How can a small helical protein grip a surface that mixes methionines and aromatic rings with charged side chains and loop backbone? It must cover greasy groups while finding partners for polar ones that lose their water. The target here is a TfoX N-terminal domain-containing protein from Sphingobacteriales. All structures and binding effects below are computed, not measured.

Target sequence: MAYDEQLANQVRELLSDREDVTEKEMFSGICFMVDQKMCICVSGDELLCRIGSEKVQVELEKGNCRNMMNNGRVMKDYVYVEDTVPGNLKKLNYWVDLCLEFNPLAKSSKKKG

Starting 82-residue minibinder: NKKEEEEIREEIKEVLEKYPDVFKEILKELGSSMTLDEIEEFFKRDMDAFLIFKAALQKISTPEEIRKEIKNNVKFIIEMAN

In silico complex, binder last:
């Protein structure tokens, strides 16, 4: 599945002042890893945002995103956010900030030593 | 809950058993000594990573796209194990 390169470039720019960001092409899109943890992905013209279950419930009540579902399961820490227009940097920055707030709390995929 | 975790563990096995030659070929291509059992253990440890990977596979229609998605996830798993 392809991803919107302009949206990915905008996410990249918002993260450009950090030194702990890497990019991985996986999950049918491009994933921005922060501190080696999945933070935000661009898939098609949507964002997959890892914001934690507390913020997921808050944002769902506002009606500005939808659950990530897997075989009837709710992925409690994640939402999909529809991109509406390239250049809506206020909306994009809002979601990137929520992802960055959760990222230090997020479970690492690294094997514990 | 424990019932969901048990279901996810079975789904991990099902995906690995569906593409076993693809996973093994990719591990060899990347010069990795990692085994399928170790990939299974990674996904048991990070079930979110597995579920997102499975969702991606379900949207993909060609063998080439499937292989690419698997390869990129195996690269990530190898990196996280180091």
């Amino acid at each position: 599945m392809a991803y919107d390169e302009q949206l990915a470039n905008q996410v990249r720019e918002l993260l450009s002042d950090r030194e702990d960001v890497t990019e991985k092409e996986m999950f049918s899109g491009i994933c921005f890893m922060v501190d080696q943890k999945m933070c935000i992905c661009v898939s098609g013209d949507e964002l997959l945002c890892r914001i934690g279950s507390e913020k997921v419930q808050v944002e769902l009540e506002k009606g500005n995103c939808r659950n990530m579902m897997n075989n009837g399961r709710v992925m409690k820490d994640y939402v999909y956010v529809e991109d509406t227009v390239p250049g809506n940097l206020k909306k994009l920055n809002y979601w990137v900030d929520l992802c960055l707030e959760f990222n230090p709390l997020a479970k690492s995929s690294k094997k514990k030593g | 809950n424990k019932k969901e975790e048990e279901e996810i563990r079975e789904e991990i096995k099902e995906v690995l058993e569906k593409y076993p030659d693809v996973f093994k070929e990719i591990l060899k291509e990347l010069g990795s000594s990692m085994t399928l059992d170790e990939i299974e253990e990674f996904f048991k440890r990070d079930m979110d990573a597995f579920l997102i990977f499975k969702a991606a596979l379900q949207k993909i229609s060609t063998p080439e796209e499937i292989r690419k998605e698997i390869k990129n996830n195996v690269k990530f798993i190898i990196e996280m194990a180091n």

Each mutant carries substitutions in the binder and is compared with the current lead, initially this starting design.

## Mutant 1

How does K59F+K68R+E69R look for binding?

Prediction: Poor; binding deteriorates sharply. R68 keeps the salt bridge to target E25, and position 59 has little contact either way. R69 loses a hydrogen bond to the backbone of target S28, plausibly because arginine cannot replace glutamate as an acceptor.

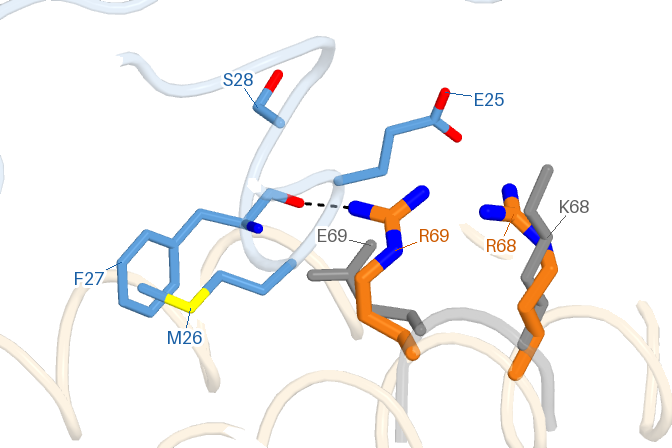
E69R and K68R near target E25, M26, F27 and S28, with old side chains gray, new ones orange and target residues blue. Each close-up shows one of several predicted models, with close polar atoms joined by dashes; the text counts only contacts that most of the models share.

## Mutant 2

What does R45D+D46P do to the strength of the complex?

Prediction: Weakens it greatly, leaving no reliable pose. In the lead, R45's backbone hydrogen-bonds to target K107, and D46 to target S109. Proline may distort the binder loop that positions them.

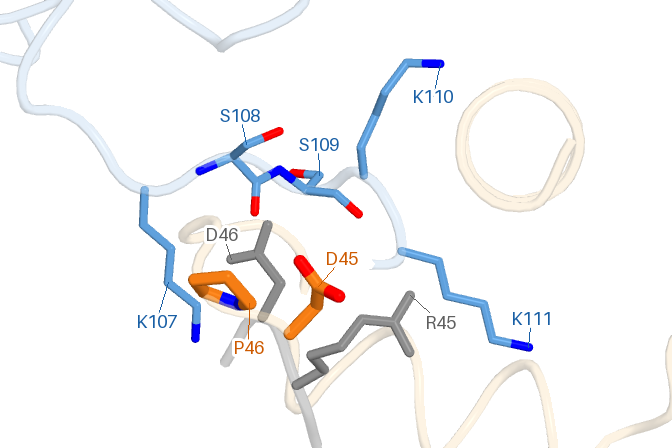
R45D and D46P, overlaid on the lead's pose, beside target K107 to K111.

## Mutant 3

Is A49V+Q58K+A81N worth making?

Prediction: Probably, yes; binding improves. V49 rests against target F27, which alanine only grazed, while K58 and N81 make marginal contact. Binder E11 gains a hydrogen bond to target N71, and I52 reaches target L48, though K68 loses its salt bridge. Better nonpolar packing may explain the gain, but no substitution is tested alone. This becomes the current lead.

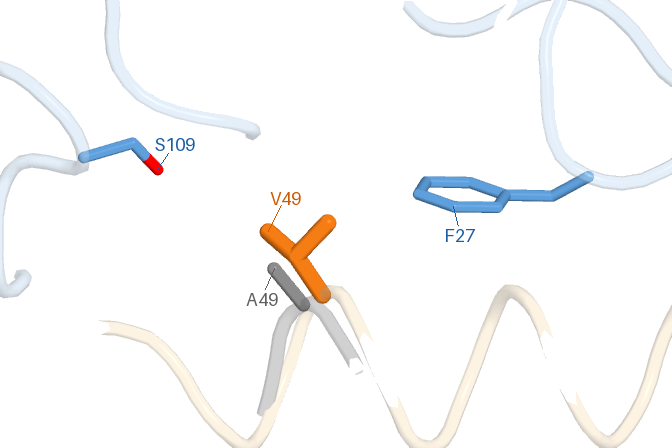
A49V with target F27 and S109.

## Mutant 4

How does D46E+M80I look for binding?

Prediction: Much weaker. E46 loses the hydrogen bond to target S109, and I80 the backbone bond to target K111. Binder F42 and F76 also leave target S109, suggesting that this loop needs a precise fit.

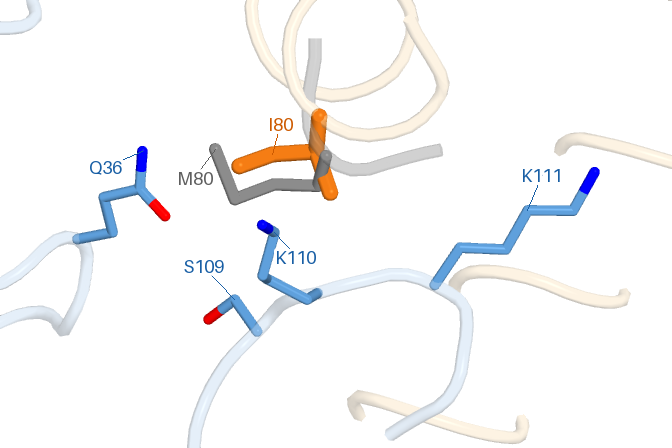
M80I with target Q36, S109, K110 and K111.

## Mutant 5

What does E69Y+N72R+M80I do to the complex?

Prediction: Weakens it severely, and no dependable pose emerges. All three original residues hydrogen-bond to target backbone: E69 at F27 and S28, N72 at E25, and M80 at K111. Reshaping them together may unseat binder helix 5.

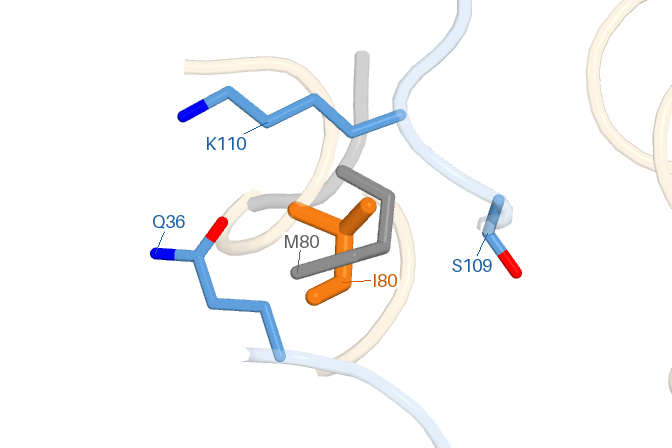
M80I with target Q36, S109 and K110.

## Mutant 6

Is F53R+K58R+N72T worth making?

Prediction: Probably not; binding falls steeply, with the pose uncertain. Arginine replaces a ring that packs against target F27, and threonine may be too short for N72's bond to target E25. K58 has little contact to lose.

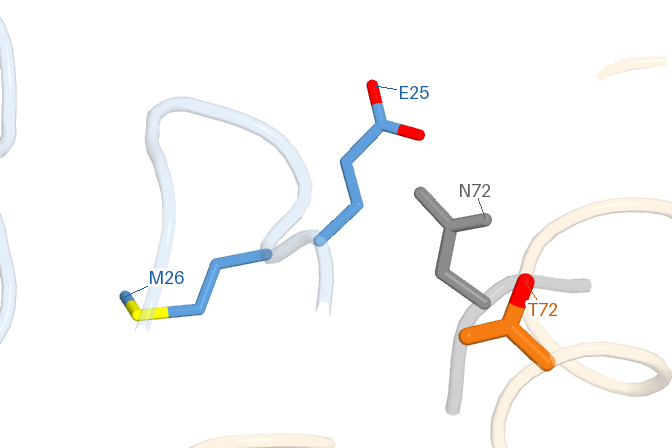
N72T with target E25 and M26.

## Mutant 7

How does E7D+F76Q look for binding?

Prediction: Very poor. The shorter D7 loses the salt bridge to target R73, although binder E4 forms one instead. Q76 still touches target K24 and M26 but leaves M33 and S109, so losing the ring's broad nonpolar face probably matters.

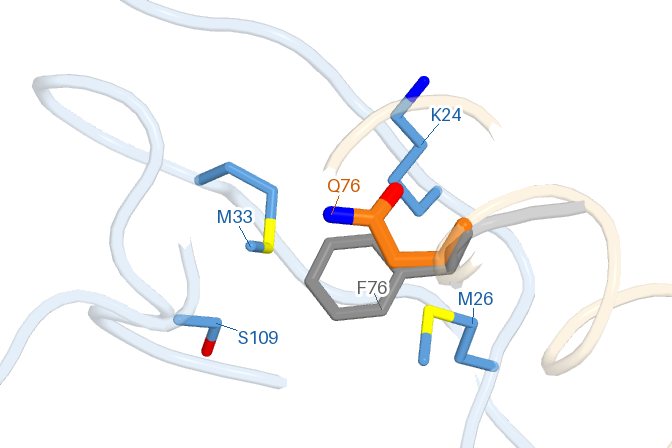
F76Q with target K24, M26, M33 and S109.

## Mutant 8

What does F76T+N81Q do to the complex?

Prediction: Weakens it. T76 also fails to reach target M33 and S109, and binder N72 loses its bond to target E25. Position 81 remains peripheral, again pointing to the missing ring.

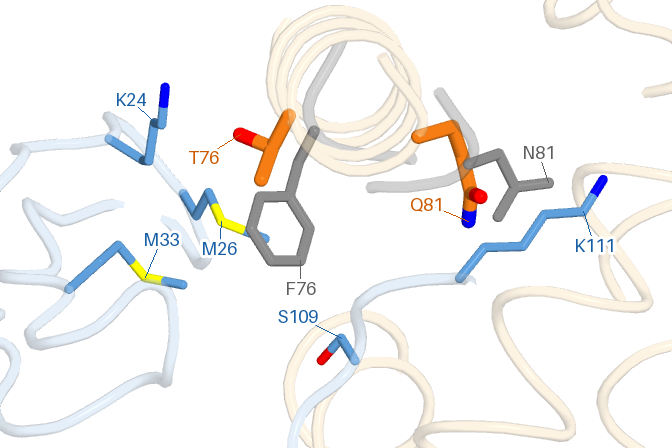
F76T and N81Q with target K24, M26, M33, S109 and K111.

## Mutant 9

Is F53L+E69D+N72F worth making?

Prediction: Probably not; binding drops heavily. L53 loses target F27, while D69 and F72 give up the hydrogen bonds to the target's E25–S28 backbone. Aspartate is presumably too short, and a phenyl ring cannot replace an amide's bond.

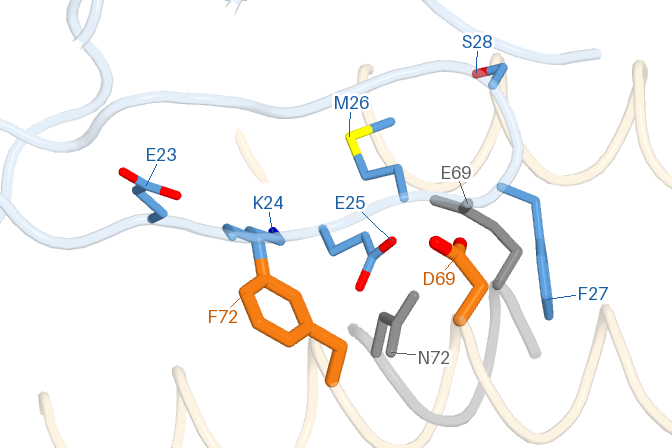
E69D and N72F with target E23 to S28.

## Mutant 10

How does E4D+A55L look for binding?

Prediction: Unremarkable, with binding about unchanged. D4 still lies against target R73. L55 packs on target M68 and N70, which alanine only brushed, yet the added contact brings no evident benefit. The lead stays.

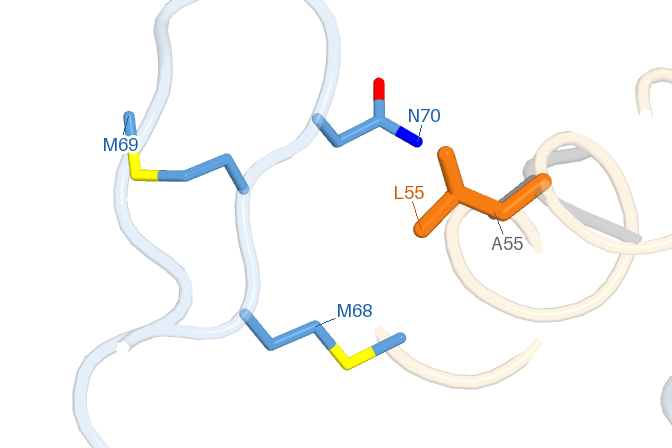
A55L with target M68, M69 and N70.

## Mutant 11

What does D48A+N81W do to the complex?

Prediction: Weakens it greatly. Alanine gives up D48's hydrogen bond to target Y78 and its packing on target M75, while W81 finds no lasting partner. D48 sits near the like-charged target D77, but its contacts may outweigh that repulsion.

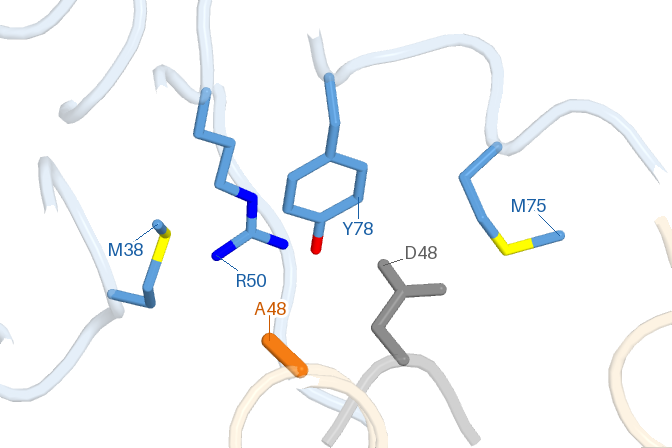
D48A with target M38, R50, M75 and Y78.

## Mutant 12

Is D48I+A56E+I60F worth making?

Prediction: Probably not; binding falls. I48 packs on target M38, M68 and Y78 without the hydrogen bond, E56 bonds to target F27 and S28, and F60 meets target F27. However, the binder shifts, losing links to target R73, K107 and S109. The new contacts seem not to repay those losses.

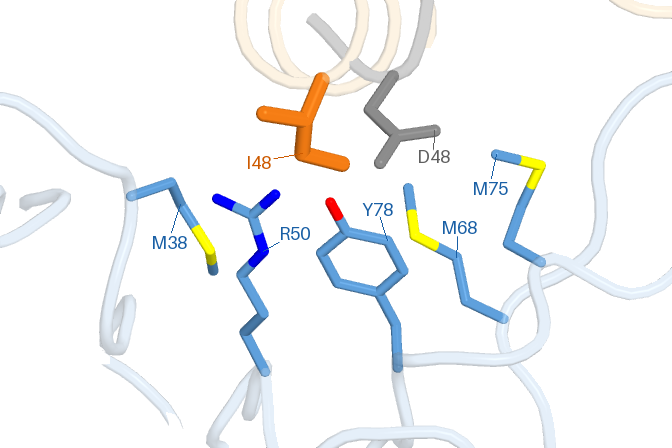
D48I with target M38, R50, M68, M75 and Y78.

## Mutant 13

How does D46G+A56I look for binding?

Prediction: Poor; binding deteriorates sharply. I56 touches target F27 as alanine does, but G46 loses the bond to target S109, and binder R45 releases target K107. Glycine may loosen the binder loop, a cost apparently not covered by a new salt bridge from binder D48 to target R50.

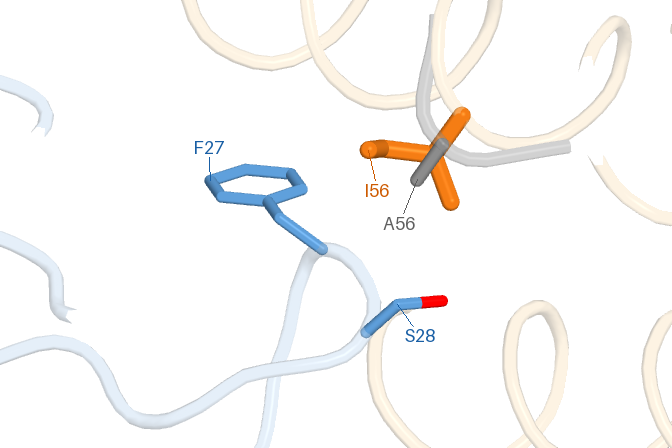
A56I with target F27 and S28.

## Mutant 14

What does E7Q+N72K do to the complex?

Prediction: Weakens it. Neutral Q7 loses the salt bridge to target R73, which binder E4 picks up. K72 packs on target E25 without N72's backbone bond and forms no salt bridge, so a complementary charge seems insufficient here.

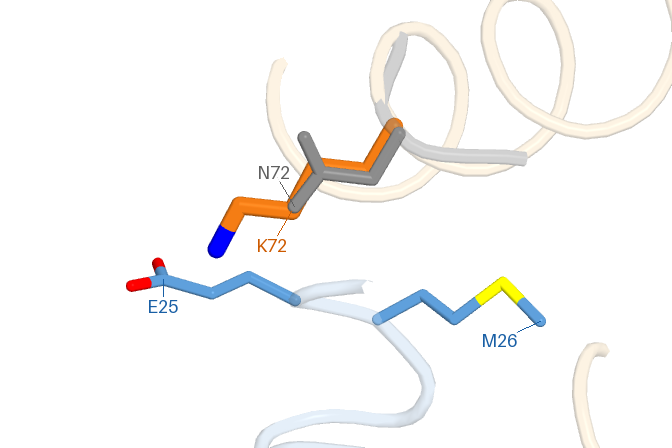
N72K with target E25 and M26.

## Mutant 15

Is L51F+F53R+N72K worth making?

Prediction: Probably not; binding falls steeply and no trustworthy pose remains. In the lead, L51 packs on target N70 and M75, where a ring might crowd. The other substitutions appear in earlier weakened mutants, so the cause cannot be assigned.

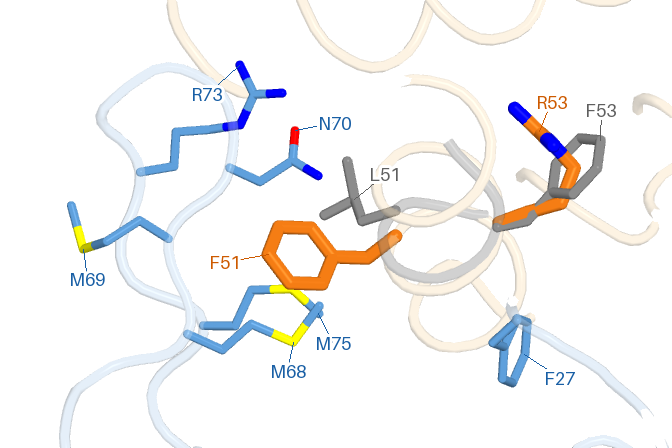
L51F and F53R, overlaid on the lead's pose, with target F27, M68, M69, N70, R73 and M75.

## Mutant 16

How does L51E+K54Q look for binding?

Prediction: Promising; binding improves. E51 keeps leucine's backbone bond to target N70 and its packing on M75, adding a hydrogen bond to N70 and a salt bridge to R73. Q54, where lysine made scant contact, hydrogen-bonds to target N70 and N71, as binder K58 now does too. This polar loop apparently rewards a network of donors and acceptors. The mutant becomes the current lead.

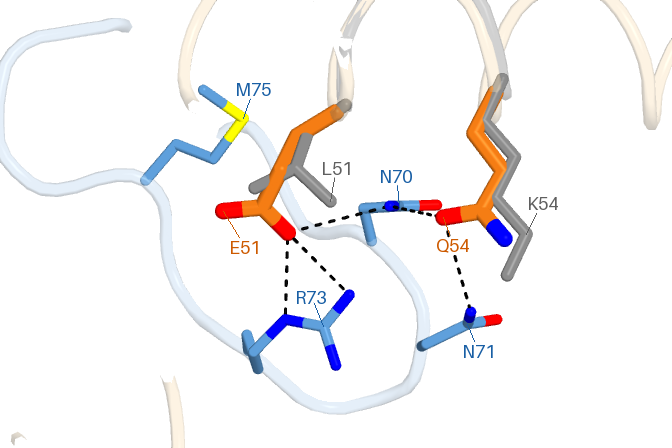
L51E and K54Q with target N70, N71, R73 and M75.

## Mutant 17

What does E4Y+E11T do to the complex?

Prediction: Nothing notable. Y4 packs on target R73 as glutamate does, while T11 loses the bonds to target N71 and R73. Binder E7 and E51 may already satisfy that arginine. The lead stays.

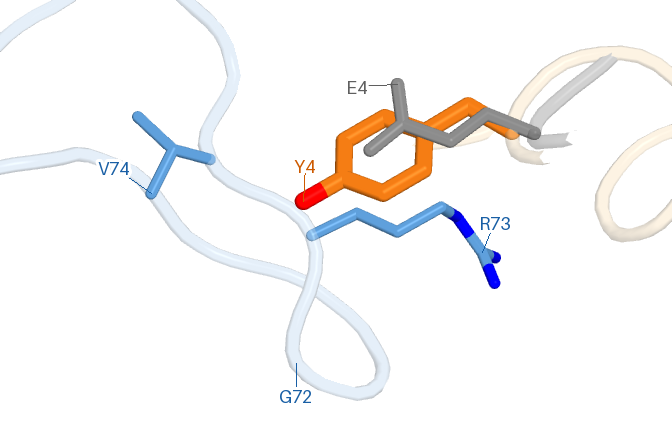
E4Y with target G72, R73 and V74.

## Mutant 18

Is F53N+E69D worth making?

Prediction: Probably not; binding declines. N53 still touches target F27, with a smaller, polar surface. D69 again loses the bonds to the backbone of target F27 and S28, consistent with a need for glutamate's reach.

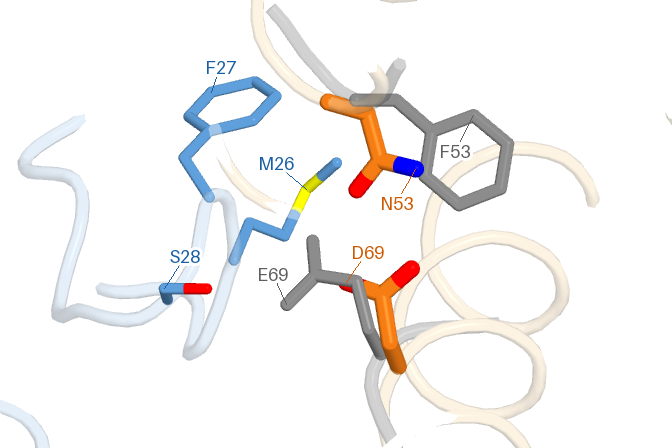
E69D and F53N with target M26, F27 and S28.

## What the target wants

The best design is mutant 16, carrying A49V+L51E+K54Q+Q58K+A81N, and it is predicted to bind far better than the start.

Final sequence: NKKEEEEIREEIKEVLEKYPDVFKEILKELGSSMTLDEIEEFFKRDMDVFEIFQAALKKISTPEEIRKEIKNNVKFIIEMNN

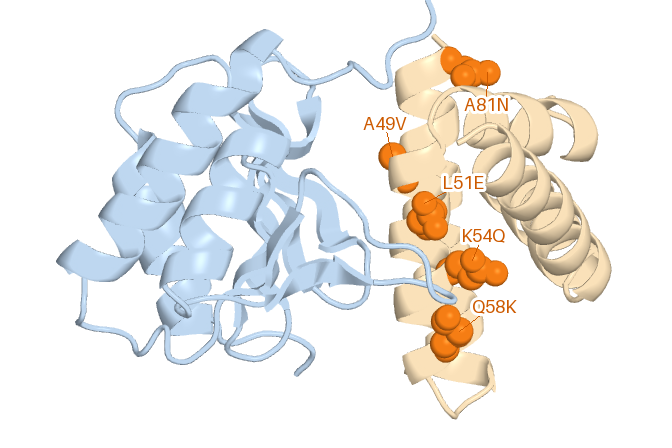
The final complex, with the target pale blue, the binder pale orange and side chains that differ from the start as orange spheres.

Because substitutions come in groups, single-position preferences are inferences. The predictions favor a nonpolar center: binder V49, I52, F53 and A56 around target F27, I52 also reaching target M38, L48, M68, M75 and Y78, and F76 covering target M26 and M33.

Around it, they favor polar side chains of suitable length. Binder E69 and N72 bond to the target's E25–S28 backbone, D46 to target S109, and D48 to target Y78. The backbones of binder R45 and M80 hold target K107 and K111. Binder E51, Q54 and K58 engage target N70 and N71, while glutamates at 7 and 51 pair with target R73. Binder positions 4, 11 and 55 appear more tolerant.

The modelled results argue against removing the rings at 53 and 76, changing the reach or bonding groups at 46, 48, 69 and 72, or adding greasy contact at the expense of established hydrogen bonds.